# Changing a minibinder against an Asp23/Gls24 family protein

The starting design was a 94-residue minibinder directed at an Asp23/Gls24 family envelope stress response protein from Oscillospiraceae. Every structure and outcome here is a model's prediction, and none has been checked by experiment.

Target sequence: MLFKTKGELGMICVRDRAIKTIASHVACSCYGVIGLANKGIKKSFLSATDALEDAIKVTYSNGLIIDIHIYVSYGMNIQTISQNILETLTYTLNDSFGLKVNKVNVHVDGIRMDK

Starting design: GYEITIDINIYRLNIDGKDVIIFEFEVTVYRKKGKKPVKNARKYRAVFVLDDDDDDDKKIPFTFRVKADKEGNKLFINIRVANKEIDALFELPQ

Predicted structure:
């Protein structure tokens, strides 16, 4: 699936896979997020990236709607984590590609006690 | 005009006990109407090796920017990943 926006030369097209990849990186870079269940060693070109598609869904309705499943550290404020992911992802996609983000839904699938 | 397709892959690998992160950016340009169909693509990579002093909380900041010149002949591509930066010029087909 391609998400299109108008640029100066014509259409800028961003694959949903690229948006999922960016969303994964943003979420895993946010404080308090342990991960999206990266299983460690997978074949690099056949990809843990394809397995991450089950953790992140991207649709479009009046802007991008991004659903992200994460694990977080014990004691973290889930609302704060969700807001940080939303703000960072919205900024990144708009700044880089001119894409509007309507909603980021963060689903906490688990809580870990070791952080 | 043009259609500019952007694809991004991030790979996490463990090689010889070290975590390696690879950022791969592919920019593909199609020219559709009024001219011969042309497909031209470029890939850009940044590779990071994490040592024992890095943990899972260490952030690797990422920005990606694509701008066209006013004449519509060139794409300026700037990719920054942590302390590495790639500035690239992609000349569009005539």
């Amino acid at each position: 699936m391609l998400f299109k926006t108008k640029g100066e030369l014509g259409m800028i097209c961003v694959r949903d896979r690229a948006i999922k990849t960016i969303a994964s990186h943003v979420a895993c870079s946010c404080y308090g997020v342990i991960g999206l269940a990266n299983k460690g060693i997978k074949k690099s070109f056949l990809s843990a990236t394809d397995a991450l598609e089950d953790a992140i869904k991207v649709t479009y309705s009046n802007g991008l709607i991004i659903d992200i499943h994460i694990y977080v550290s014990y004691g973290m404020n889930i609302q704060t984590i969700s807001q940080n992911i939303l703000e960072t992802l919205t900024y990144t996609l708009n700044d880089s590609f001119g894409l509007k983000v309507n909603k980021v839904n963060v689903h906490v699938d688990g809580i870990r006690m070791d952080k | 005009g043009y259609e500019i397709t952007i694809d991004i892959n991030i790979y996490r690998l463990n090689i010889d006990g070290k975590d390696v992160i690879i950022f791969e950016f592919e920019v593909t340009v199609y020219r559709k109407k009024g001219k011969k169909p042309v497909k031209n693509a470029r890939k850009y990579r940044a590779v990071f090796v994490l040592d024992d002093d890095d943990d899972d909380d260490k952030k690797i900041p990422f920005t990606f920017r694509v701008k066209a010149d006013k004449e519509g002949n060139k794409l300026f591509i700037n990719i920054r990943v942590a302390n590495k930066e790639i500035d690239a010029l992609f000349e569009l087909p005539q």

The binder's first strand lay along a target strand, with Y2, I4 and I6 making backbone hydrogen bonds to the target's L9, M11 and C13. Farther along, binder I8 and I10 rested on the target helix bearing A18, T21, I22 and H25. The binder's fourth strand reached the target's D95, S96 and F97. All changed positions below belong to the binder.

## I to E at position 6, F to Y at position 64

Binder I6 and F64 both packed against target F97, and their backbones bonded to the target's C13 and S96, respectively. The mutant ranked worse than the starting design, and no reliable binding arrangement emerged. Glutamate beside a phenyl ring probably buries a charge without a partner, although the tyrosine may also have mattered.

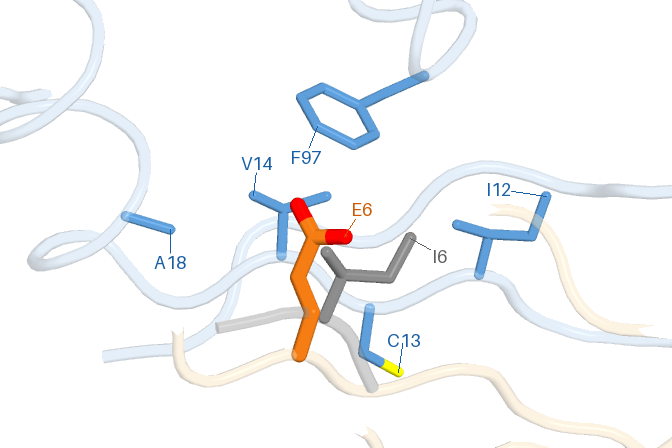
I to E at position 6 near target V14 and F97, with the old side chain gray, the new one orange and target residues blue. Throughout, dashed lines are the polar contacts of just the one model drawn; a bond that most other predictions lack is treated as absent in the text.

## G to L at position 1, I to H at position 4, I to N at position 10

Binder G1 grazed target L9, I4 leaned on it while pairing with the target strand, and I10 covered target T21 and H25. These changes were predicted to diminish binding, and the binder's placement became uncertain. Trading two isoleucines for polar residues may have weakened the nonpolar packing.

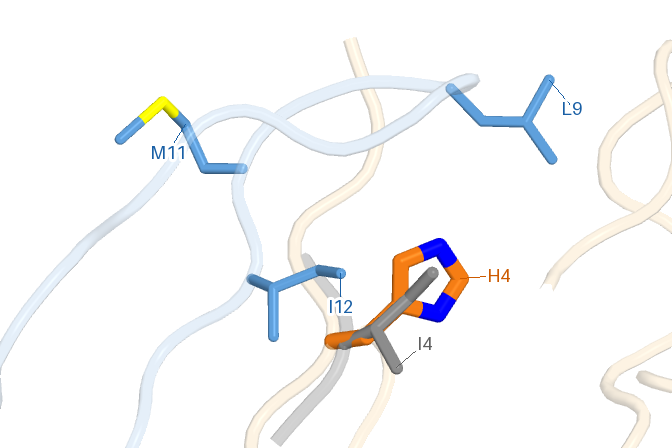
I to H at position 4, beside target L9, M11 and I12.

## D to H at position 7, R to N at position 12

Binder D7 formed a salt bridge with target R15, whereas R12 had no lasting contact. The pair was predicted to be damaging, yielding no trustworthy complex. Histidine lacks aspartate's negative charge, so a lost bridge is a plausible cause.

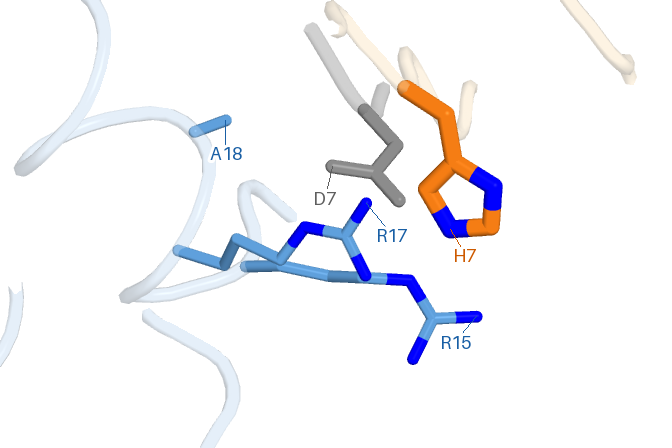
D to H at position 7, near target R15 and R17.

## E to R at position 3, I to E at position 8

Binder E3 paired with target K4 and touched C13, while I8 nestled against target A18 and I22. This mutant ranked worse and could not be placed with confidence. Either change could be responsible: arginine would face a like charge, and glutamate a nonpolar patch.

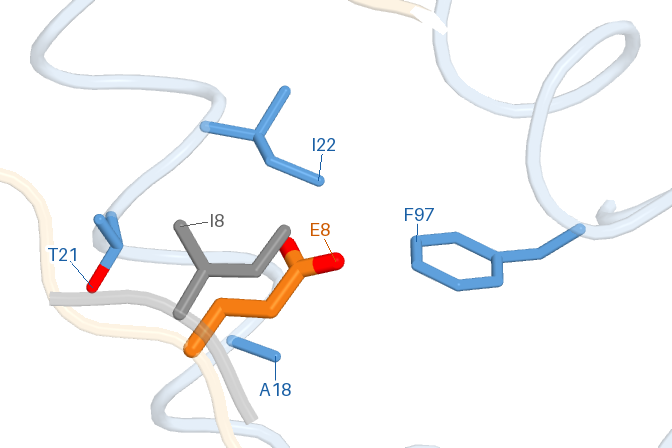
I to E at position 8, among target A18, T21 and I22.

## F to T at position 64, R to S at position 65

Binder F64 lay on target F97, and R65 made a salt bridge with target D95. Predicted binding diminished, with no dependable geometry left to inspect. The short replacements presumably offered less packing surface and no charge pairing.

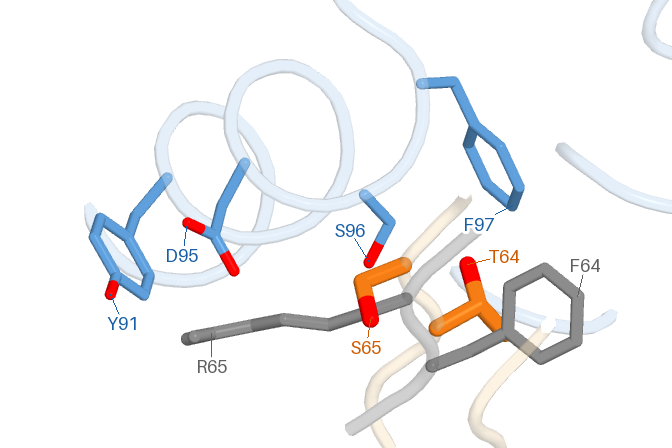
F to T at position 64 and R to S at position 65, near target D95, S96 and F97.

## R to Q at position 12, R to Y at position 65

Binder R12 made no consistent contact, while R65 bridged to target D95. Replacing both was predicted to be damaging, and the model settled on no convincing arrangement. The mutant gave up two positive charges, but their separate importance remained unknown.

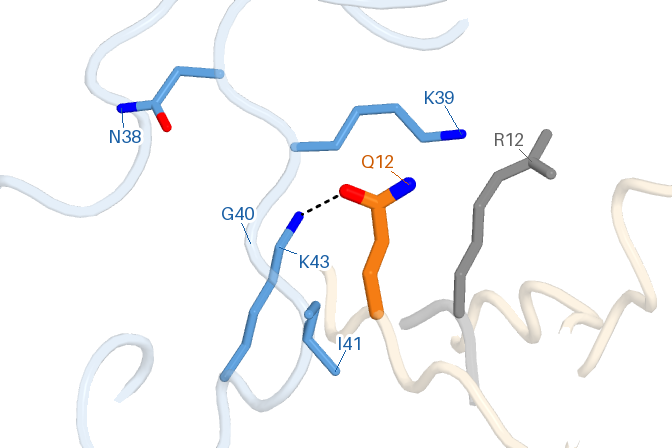
R to Q at position 12, with target N38, K39, I41 and K43.

## I to F at position 4, D to E at position 7, F to M at position 64

The original binder residues touched the target's L9, R15 and F97, respectively. The mutant ranked worse, again without a reliable placement. Each change preserved charge or nonpolar character, which suggests that side-chain shape or length mattered at one or more sites.

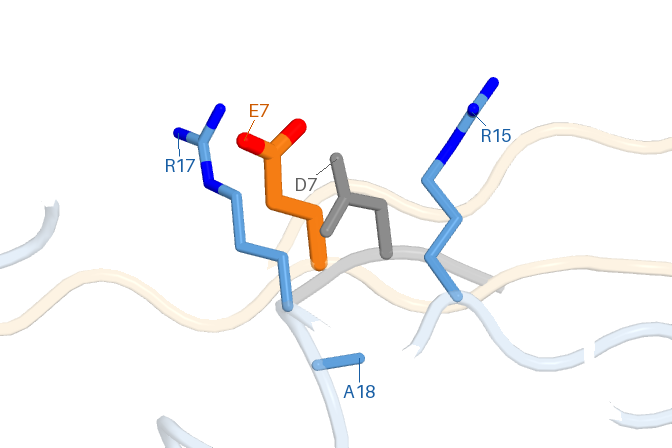
D to E at position 7, near target R15 and R17.

## D to N at position 7, L to Q at position 92

Binder D7 paired with target R15, and the loop residue L92 packed on target L9. These changes were predicted to diminish binding, leaving the complex poorly defined. Asparagine keeps aspartate's size without its charge, and glutamine is a more polar neighbor for leucine, so both may have contributed.

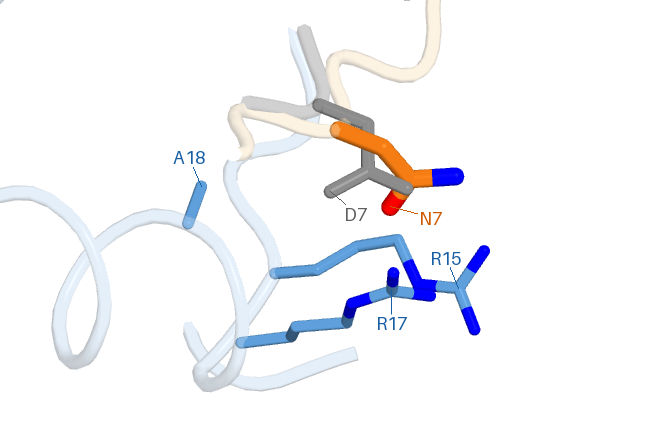
D to N at position 7, beside target R15, R17 and A18.

## I to L at position 8, K to I at position 32

Binder I8 touched target A18 and I22 and made a backbone hydrogen bond to T21, while K32 had no regular target contact. The pair was predicted to boost binding, and this mutant became the best design so far.

Binder L8 kept the hydrogen bond and packed on target T21 and I22, and binder A68 gained a backbone bond to target E8. Leucine branches farther from the backbone than isoleucine, which may suit this helix surface. I32 made no steady contact, but an indirect contribution could not be excluded.

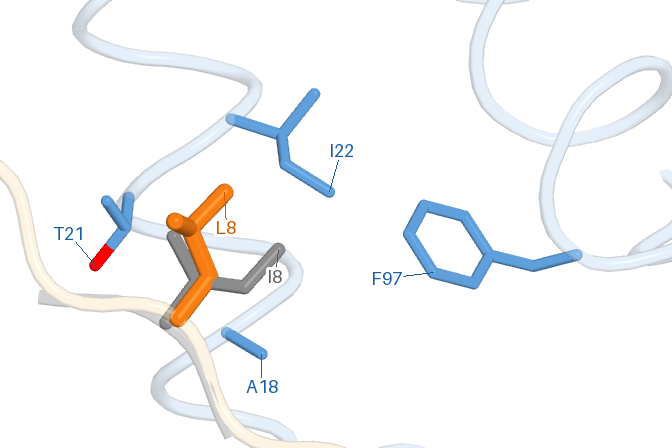
I to L at position 8, among target A18, T21 and I22.

## L to F at position 8, I to A at position 10

Binder L8 sat on target T21 and I22, and I10 on T21 and H25. The mutant ranked worse than the best design so far. F8 additionally reached target A18, and A10 made a backbone bond to target A48, but binder positions 10, 23 and 60 all lost contact with target H25. The larger ring apparently could not make up for uncovering that histidine.

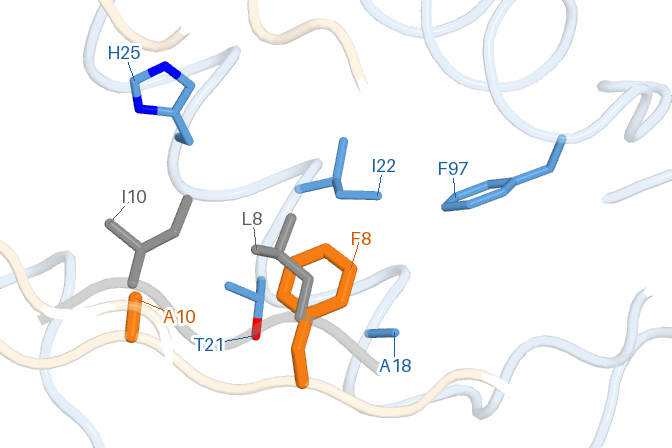
L to F at position 8 and I to A at position 10, by target T21, I22 and H25.

## E to A at position 3, I to L at position 6, R to K at position 65

Binder E3 bridged to target K4, I6 bonded to the backbone of target C13 and R15 and packed on F97, and R65 engaged target D95. Together the changes were predicted to be damaging.

K65 preserved the interactions with D95. However, A3 lost the salt bridge, L6 lost the backbone bond to R15, and binder D7 no longer packed on that arginine. A loosened first strand is the likeliest explanation.

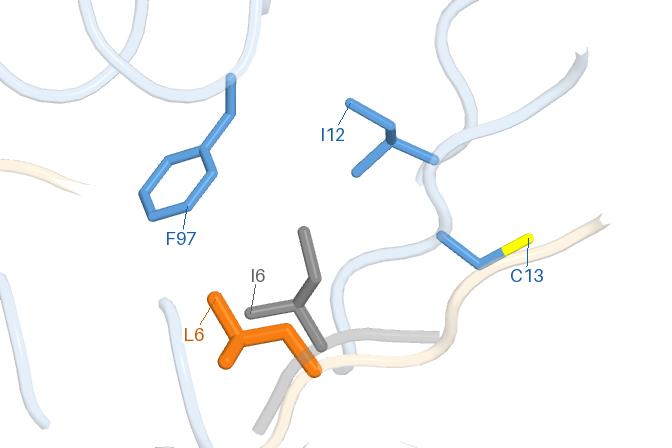
I to L at position 6, near target I12, C13 and F97.

## K to V at position 58, F to Y at position 62

Binder K58 only brushed target S29, whereas F62 packed among target I22, H25, T92 and F97. Predicted binding diminished. V58 made no steady contact, Y62 retained only H25, and binder R65 lost its bridge to target D95. The added hydroxyl probably fitted poorly in this largely nonpolar hollow.

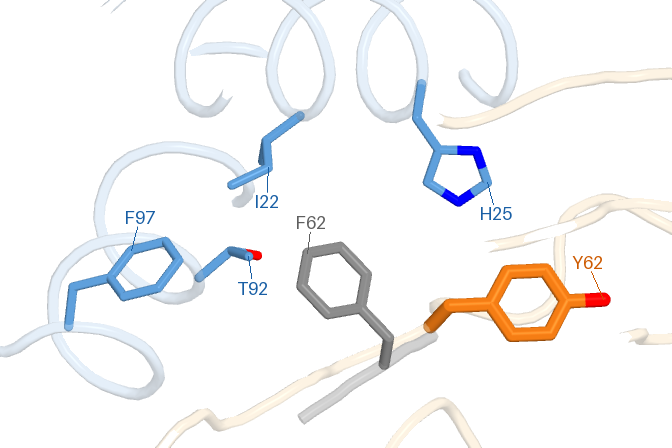
F to Y at position 62, among target I22, H25, T92 and F97.

## T to I at position 5, N to L at position 9

Binder T5 touched target C13, and N9 made only glancing contact with target R17 and T21. This mutant was predicted to be advantageous and took over as the best design so far.

Binder I5 packed on target R15 and binder L9 on target R17. Binder I6 also reached target V14, although L8 lost its hydrogen bond to T21. Arginine has a hydrocarbon stem beneath its charged tip, which may explain why nonpolar neighbors suited it.

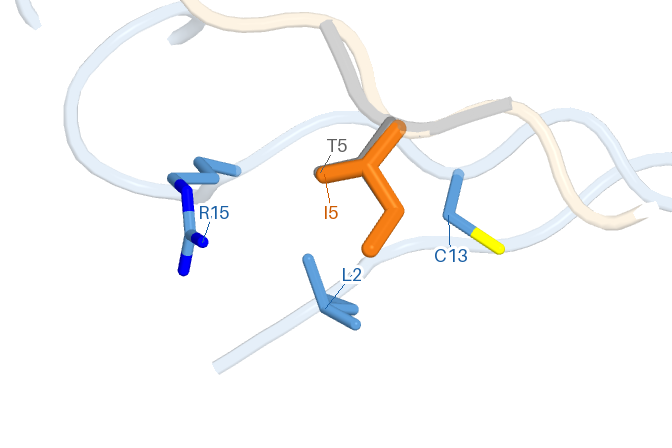
T to I at position 5, near target L2, C13 and R15.

## F to L at position 64, G to N at position 72

Binder F64 bonded to target S96 and packed on F97, while G72 scarcely met target L9. The mutant ranked worse. L64 kept both interactions, N72 had no stable contact, and binder I6 slipped off target V14. Small gains appeared elsewhere, so the contacts offered no clear explanation.

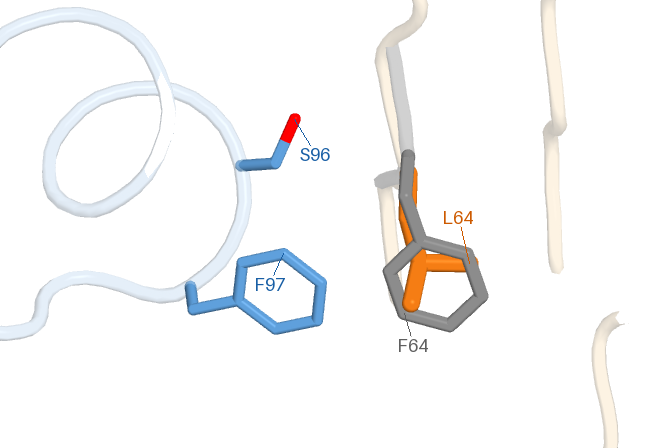
F to L at position 64, beside target S96 and F97.

## I to S at position 4, I to L at position 6, K to Y at position 67

Binder I4 and I6 paired with the target strand, I6 also packed on target V14 and F97, and K67 grazed target E8. This combination was predicted to diminish binding sharply.

The backbone bonds survived and Y67 remained marginal, but L6 missed target V14 and binder L92 left target L9. Isoleucine branches next to the backbone and favors strands, so removing two may have weakened both the strand and its packing.

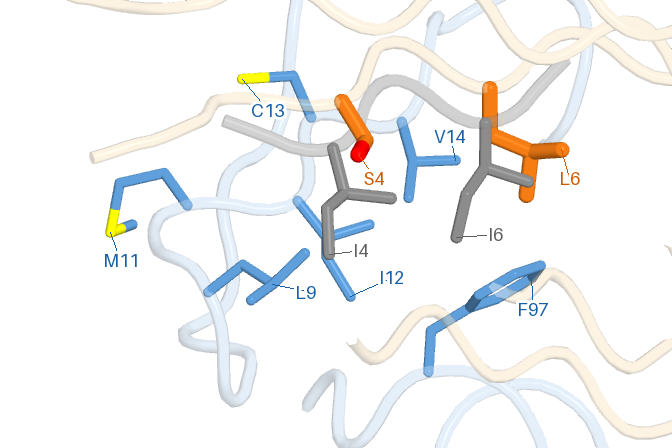
I to S at position 4 and I to L at position 6, along target M11 to V14.

## R to Y at position 65, V to M at position 66, A to Y at position 68

Binder R65 bridged to target D95, V66 lightly touched target I12, and A68 packed on target L9. The changes were predicted to be tolerated, with about the same ranking, and were not kept.

Y65 lost the bridge, while M66 packed on target I12 and Y68 on target E8 and L9. That added packing may have offset the loss, which would fit the poorer result when Y65 came without it.

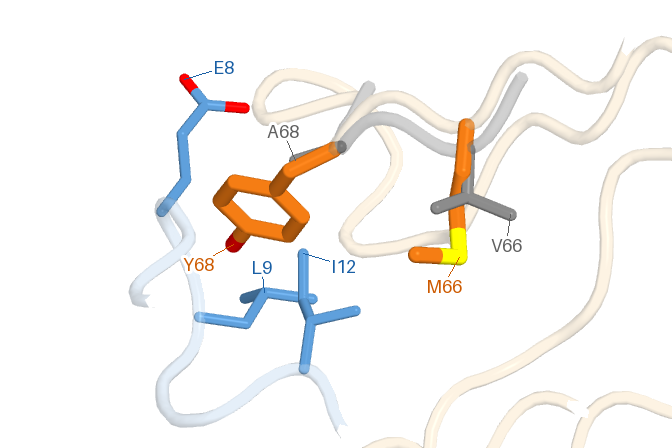
V to M at position 66 and A to Y at position 68, by target E8, L9 and I12.

## D to N at position 53, K to R at position 59, I to R at position 60

Among these binder loop residues, D53 had no steady contact, K59 skimmed target S29, and I60 made a backbone bond to target H25. The mutant ranked better and became the best design so far.

N53 still had no steady contact, but R59 formed a salt bridge with target E87, and R60 packed on and hydrogen-bonded to target Y91. Binder F62 left target H25, while I10 gained contact with I22. The long arginines probably helped by extending the interface along a second helix.

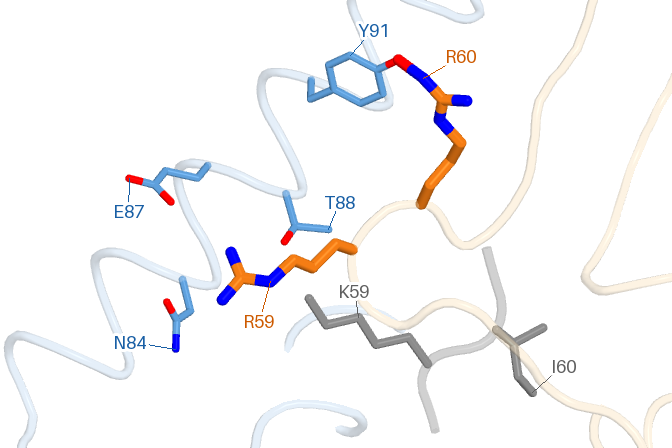
K to R at position 59 and I to R at position 60, by target E87, T88 and Y91.

## K to D at position 58, F to L at position 64

Binder K58 now rested on target S29, and F64 still met target S96 and F97. Predicted binding was essentially unchanged, and the mutant was not carried forward. D58 lost its contact, while L64 kept those of phenylalanine. A new bridge from binder R60 to target D95 may have balanced losses that included the bridge from binder E3 to target K4.

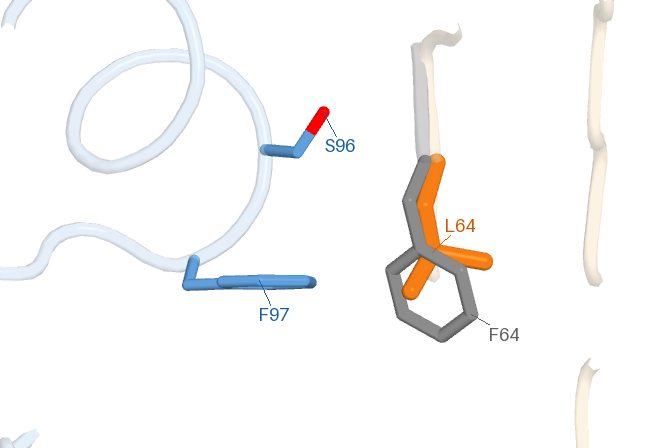
F to L at position 64, next to target S96 and F97.

## P to E at position 37, F to L at position 64

Binder P37 had no lasting target contact, while F64 lay against target S96 and F97. This mutant ranked far worse. E37 made no steady contact and L64 stayed engaged, but binder I6, D7 and F23 lost packing on target V14, R17 and H25, respectively. Since L64 had been tolerated alongside D58, losing the proline may have unsettled the binder's shape, though no mutant isolated that change.

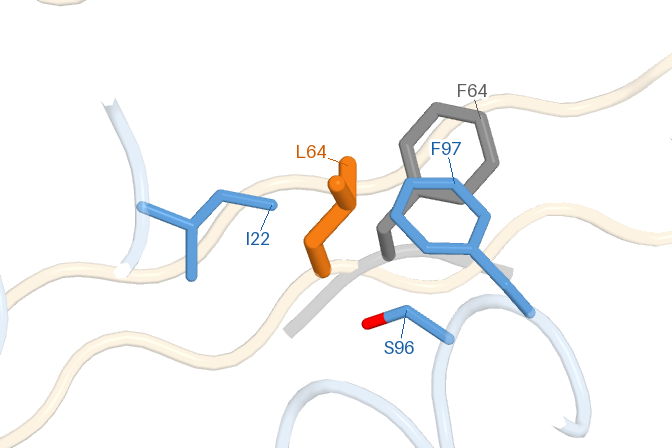
F to L at position 64, with target I22, S96 and F97.

## The best design and what the target wants

The best design overall carried I5, L8, L9, I32, N53, R59 and R60. It ranked far better than the start, with a confidently predicted interface.

Final design: GYEIIIDLLIYRLNIDGKDVIIFEFEVTVYRIKGKKPVKNARKYRAVFVLDDNDDDDKRRPFTFRVKADKEGNKLFINIRVANKEIDALFELPQ

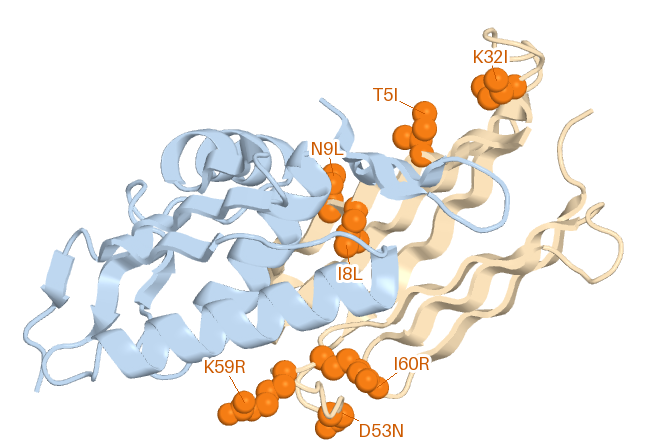
The final complex, with the target pale blue, the binder pale orange and side chains that differ from the start as orange spheres.

The predictions favor a binder strand paired with the target's L9 to R15 stretch, with isoleucine at positions 4 and 6 packing on target L9, I12, V14 and F97. They favor nonpolar side chains at 5 and 9 against target R15 and R17, leucine at 8 and isoleucine at 10 along the helix bearing I22 and H25, and phenylalanine at 62. Position 64 suited phenylalanine, with mixed results for leucine.

Around this core, the favored binder charges complement the target: E3 faces K4, D7 faces R15 and R17, R59 faces E87, and R65 faces D95, while R60 lies on Y91. Because changes always came in groups, these individual preferences remain inferences. The predictions argue against polar or charged groups in the nonpolar core, shrinking the side chains at 4 and 10, replacing D7, and assuming that a residue away from the interface, such as P37, is free to change.